The target was the leucine-responsive regulatory protein from Granulosicoccus. Its binding site comprised a strand, a neighboring helical surface and the adjoining loops, which a 90-residue minibinder met through its third strand and third helix.

Target sequence: MDRFDKELLRHLQADASMSNAAIGDRIGLSASQISRRRTRLETQGVISRYRAELNPASVGLGLDAFVKVRLHSHSKASSVNFRELVSSLAAVRLACAITGDADYLLHVRLKDLQALAAFINEQLLAHPDVNEVRSDVVLELLKDDSTIQLD

Starting binder sequence: SDRERRERIDLGRALLADPDLLAAFGLRVEVDEDRGTIVMRRDGKEQEFTSPDGDRDLLFEAFATFMMSAFGRDPRFRRFLRRFRRRRRS

Predicted starting complex, target first:
Amino acid sequence: MDRFDKELLRHLQADASMSNAAIGDRIGLSASQISRRRTRLETQGVISRYRAELNPASVGLGLDAFVKVRLHSHSKASSVNFRELVSSLAAVRLACAITGDADYLLHVRLKDLQALAAFINEQLLAHPDVNEVRSDVVLELLKDDSTIQLD
Amino acid sequence: SDRERRERIDLGRALLADPDLLAAFGLRVEVDEDRGTIVMRRDGKEQEFTSPDGDRDLLFEAFATFMMSAFGRDPRFRRFLRRFRRRRRS
């Protein structure tokens, strides 16, 4: 990936509605060179997908929470069972195994506190492998930037 | 609504003030108001909720909401809730 690819990606992440000609004018490449580079980056999987960014509050998702989960055991079966549960839960935007005193960190987007309580009680605490759940409700999103820095 | 949220906050306080009801559910609850933390233990499992700015209203609201989710259909809880609502309206 050369300098021009990085500049192209920087512009696309800032505003994907820019035309190839407009990006080309900024970088010093023709629209056709931008088009070819864009196609190659898509084919290589550097550009994974295009999607609209939605405001969660505008679509009724008024609550974000970070939920730490600890399982009773670290057996392979427990890990597989929990990963299957998480993959089935639409409310879970992000799930990762983490270092420290918890096994998993979840970022959930839900309507309200009532939905969070139901999620915790019915999906997490009801699960036989789950031992401990710690939840932090997001009071304010200070920064929500999904761009990747390319230097 | 603000009125419904206020009722849940007041319910959370009333539930914490009734240790016999909590014990009947096999629930042990520890509250640290300075840290803004509630820990709930039942059936060998633990749940913790923290309000990092010490917002006690959110803490009590969350506790009441979790109790409604877990025990809202239990006749003893419903009897408590009826009594609680009657007391607030008188």

All structures were predicted and all outcomes came from comparing modelled interfaces, not from measurement. Each variant changed one binder residue in the template, the best design up to that point.

## Variant 1: E46T

Binder strand residue E46 formed backbone hydrogen bonds with target N131 and V133 and lay against target E132. The calculation favored threonine, and E46T entered the template. T46 kept these contacts, so the gain probably came from removing a negative charge beside E132, although binder E48 now sat near that carboxylate.

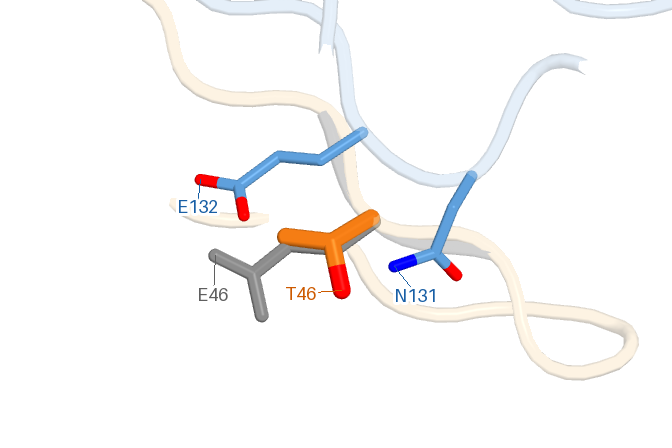
E46T beside target N131 and E132, with the old side chain gray, the new one orange and target residues blue. These views use one predicted model apiece and draw its polar contacts as dashes; the text goes by what most predictions agree on, which may be fewer bonds.

## Variant 2: E48D

Further along the strand, binder E48 paired with the backbone of target V133 and S135, touched R134 and lay near E132. Aspartate was strongly disfavored. The binder could not be placed reliably, leaving no contacts to explain the result.

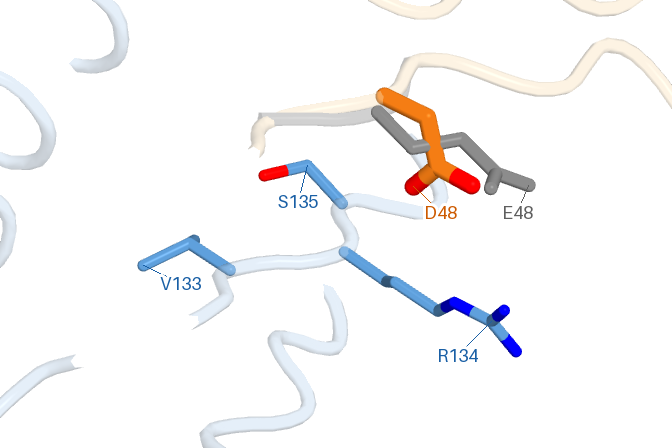
E48D with target V133, R134 and S135.

## Variant 3: T46V

This change swapped a hydroxyl for a methyl on binder T46, which rested against target E132 and paired with N131 and V133. The calculation was essentially indifferent, and threonine stayed. Valine made the same contacts, suggesting that the hydroxyl mattered little.

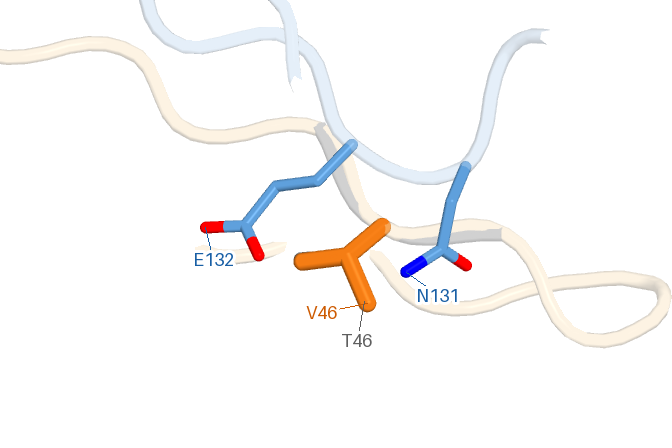
T46V with target N131 and E132.

## Variant 4: E48I

Isoleucine replaced binder E48, whose side chain touched target R134 close to E132. The change was favored and carried forward. I48 retained the backbone pairing and contacted both target side chains, while binder T50 gained a hydrogen bond to R134. An uncharged, β-branched residue probably suited the strand and relieved repulsion from E132.

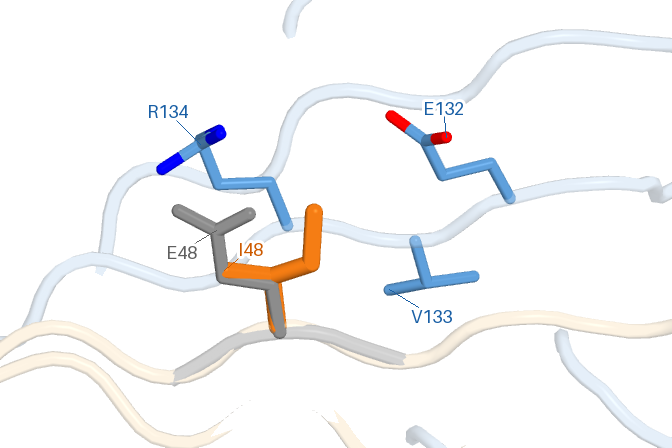
E48I with target E132, V133 and R134.

## Variant 5: S69V

On the binder helix, S69 touched target A117 and hydrogen-bonded to N121. Valine was neither favored nor disfavored, and was not adopted. V69 lost the hydrogen bond but touched target A118 as well as A117, and several other contacts shifted. The added nonpolar contact may have offset the losses.

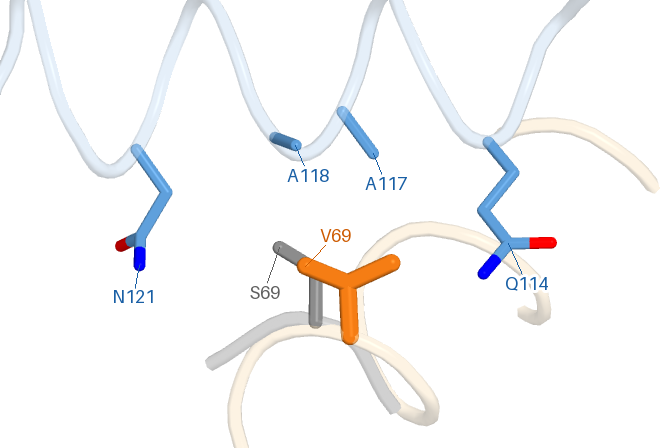
S69V with target Q114, A117, A118 and N121.

## Variant 6: F49Q

Binder strand residue F49 rested against target V137. The calculation strongly disfavored glutamine. Q49 only grazed target S135, and binder F66 lost contact with target A117 and I120. The ring probably both covered nonpolar target surface and helped to seat the binder helix.

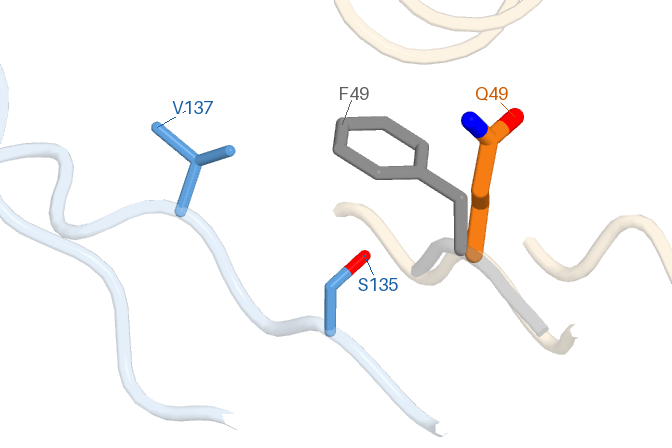
F49Q with target S135 and V137.

## Variant 7: I48R

Arginine replaced binder I48, which lay across target E132 and R134. This variant was disfavored. R48 kept the backbone pairing and touched R134 but formed no salt bridge with E132, and binder T50 lost its bond to R134. A long, positive side chain probably fitted this mixed-charge pair less well than a compact neutral one.

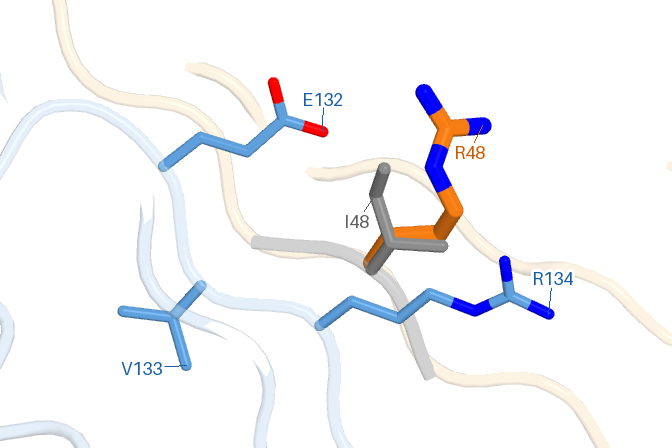
I48R with target E132, V133 and R134.

## Variant 8: T65N

Binder helix residue T65 contacted target L113 and Q114. Asparagine made no appreciable difference to the calculation, so threonine remained. N65 reached the same residues, although binder A62 lost contact with L113. The position appeared to accept either small polar side chain.

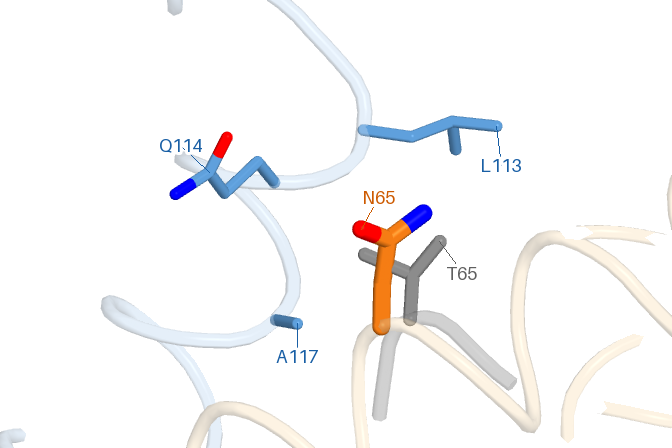
T65N with target L113, Q114 and A117.

## Variant 9: Q47N

From the binder strand, Q47 reached I120 and L125 on the target's helical surface. The shorter amide was favored, and Q47N joined the template. N47 touched only L125, but new contacts formed between binder K45 and target L125 and between binder T65 and target A117. A smaller residue may have let its neighbors settle closer.

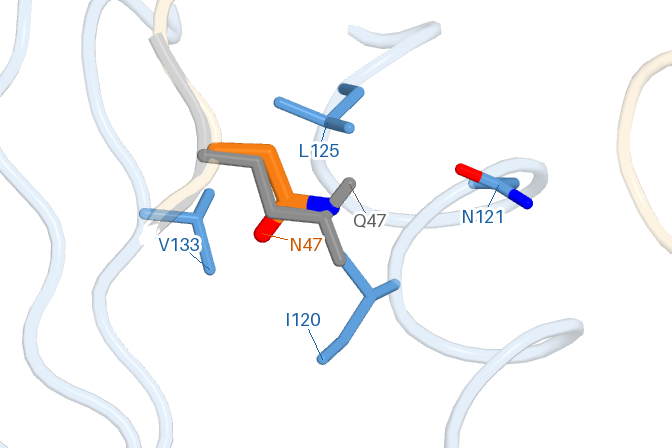
Q47N with target I120, N121, L125 and V133.

## Variant 10: T46F

An aromatic ring replaced the side chain of binder T46, which lay against target E132. The calculation disfavored it by a wide margin. F46 kept the local contacts and binder T50 gained hydrogen bonds, but binder K45, F49 and T65 lost their packing against target L125, V137 and A117, respectively. The bulky ring probably shifted how the binder sat.

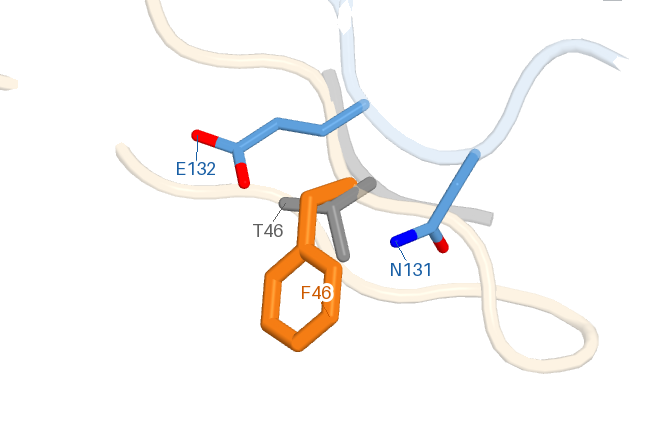
T46F with target N131 and E132.

## Variant 11: N47F

Binder N47, in contact with target L125, was changed to phenylalanine. The change was disfavored. F47 reached target I120, L125, V133 and S135, yet the K45 and T65 contacts that had accompanied Q47N disappeared. The ring may have propped the surfaces apart despite touching more of the target itself.

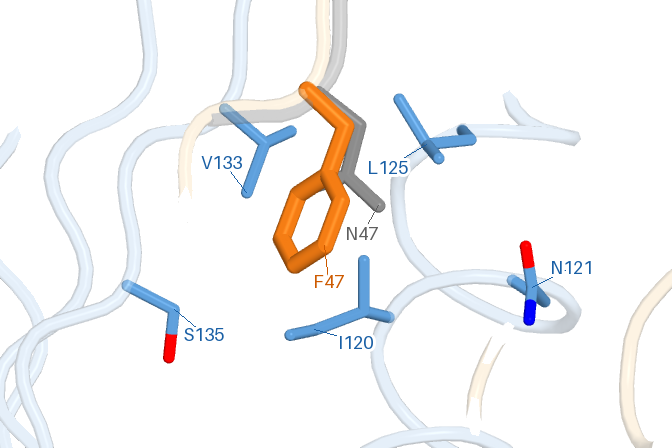
N47F with target I120, N121, L125, V133 and S135.

## Variant 12: F49Q

Glutamine replaced binder F49, still against target V137, in the template that now carried N47. The calculation disfavored the variant. Q49 made only marginal contact with target S135, and binder T65 and F66 both lost target A117. This again suggested that the ring supported the helix contacts.

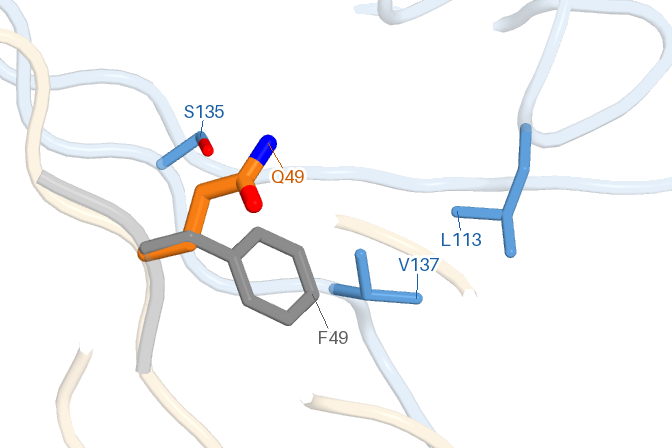
F49Q with target L113, S135 and V137.

## Variant 13: N47R

Arginine was introduced at binder N47, next to target L125. It was heavily disfavored. No dependable model of the complex emerged, so a poor fit of a long, charged side chain in this largely nonpolar space was only a plausible explanation.

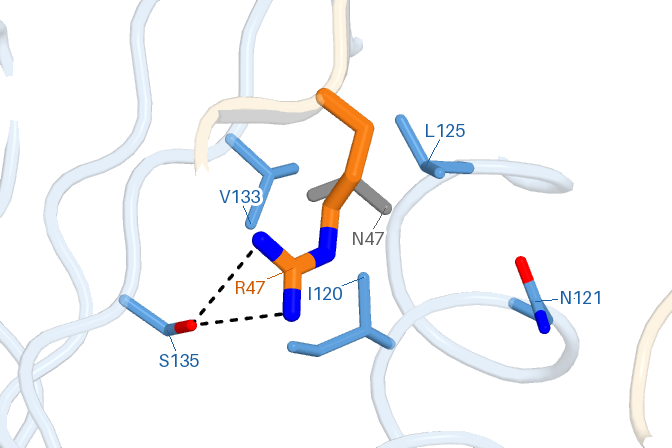
N47R with target I120, N121, L125, V133 and S135.

## Variant 14: K45R

Binder strand residue K45 hydrogen-bonded to the backbone of target L125, H127 and V130 and leaned against L125. Arginine was disfavored by the calculation. R45 preserved the charge and the L125 and H127 contacts but lost the bond to V130. Lysine's compact ammonium group probably fitted this cluster of carbonyls better than a flat guanidinium group.

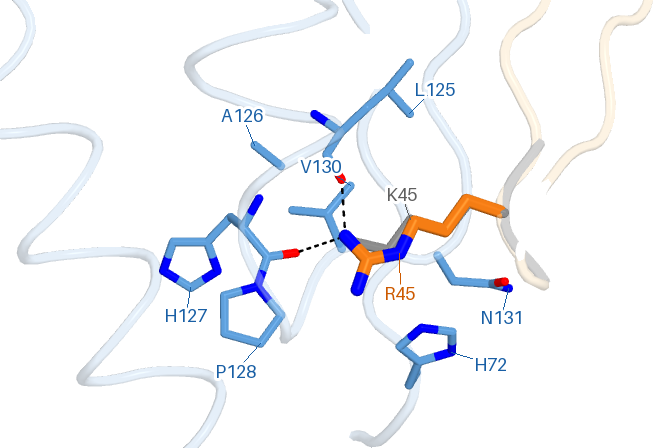
K45R with target H72, L125, A126, H127, P128, V130 and N131.

## Variant 15: L58I

Binder helix residue L58 only brushed target L113. The calculation disfavored its isomer, isoleucine. I58 was similarly peripheral, so its own contacts did not explain the result. Elsewhere, binder F49 moved from target V137 toward I120 and S135, and binder F66 lost target A117, perhaps because β-branching disturbed the helix.

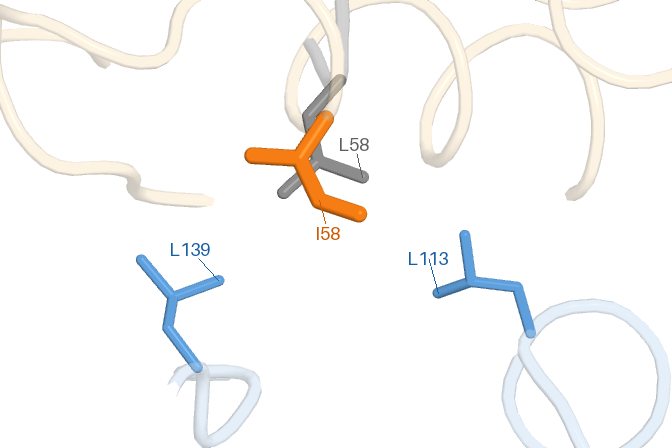
L58I with target L113 and L139.

## Variant 16: F49M

Methionine replaced binder F49, the ring lying against target V137. This change was disfavored. M49 scarcely reached target S135, and binder F66 lost target A117 and I120. As with glutamine, new hydrogen bonding by binder T50 did not compensate, suggesting that the ring's shape mattered as well as its hydrophobicity.

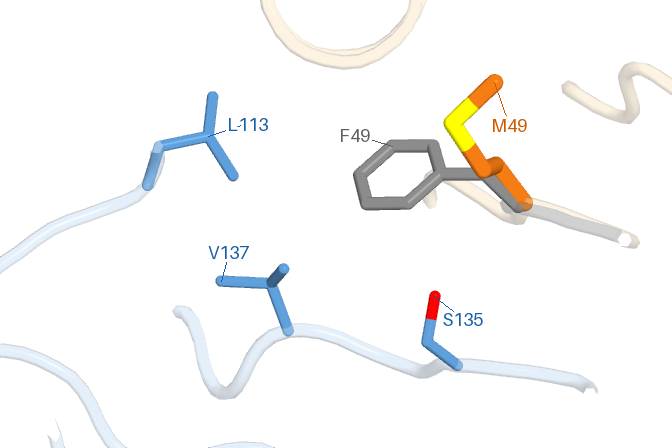
F49M with target L113, S135 and V137.

## Final design and site preferences

The best design carried E46T/Q47N/E48I. The calculation strongly favored it over the starting binder, and its interface was predicted with confidence.

Final binder sequence: SDRERRERIDLGRALLADPDLLAAFGLRVEVDEDRGTIVMRRDGKTNIFTSPDGDRDLLFEAFATFMMSAFGRDPRFRRFLRRFRRRRRS

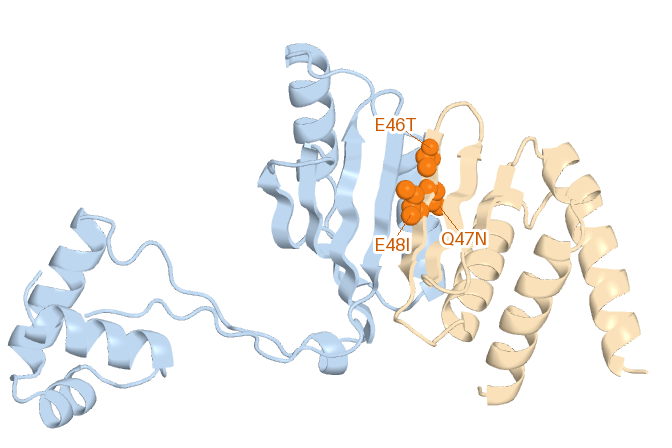
The final complex, with the target pale blue, the binder pale orange and the side chains of E46T/Q47N/E48I as orange spheres.

The predictions favored a binder strand whose backbone paired with target N131, V133 and S135 through positions 46 and 48. Beside target E132 and R134, these positions did best with uncharged, β-branched residues: threonine or valine at 46 and isoleucine at 48. On the strand's other face, the preferences were lysine at 45 for the target's backbone carbonyls, a compact asparagine at 47 beside target L125, and phenylalanine at 49 against target V137.

Binder helix residues E61, T65, F66 and S69 covered the target surface from L113 to N121, with asparagine tolerated at 65 and valine at 69, while binder loop residue P52 touched target L139. The predictions argued against acidic residues at binder positions 46 and 48, bulky rings at 46 and 47, arginine at 45, 47 and 48, isoleucine at 58, and loss of the ring at 49. Extra contacts at one position did not ensure better predicted binding when packing elsewhere was lost.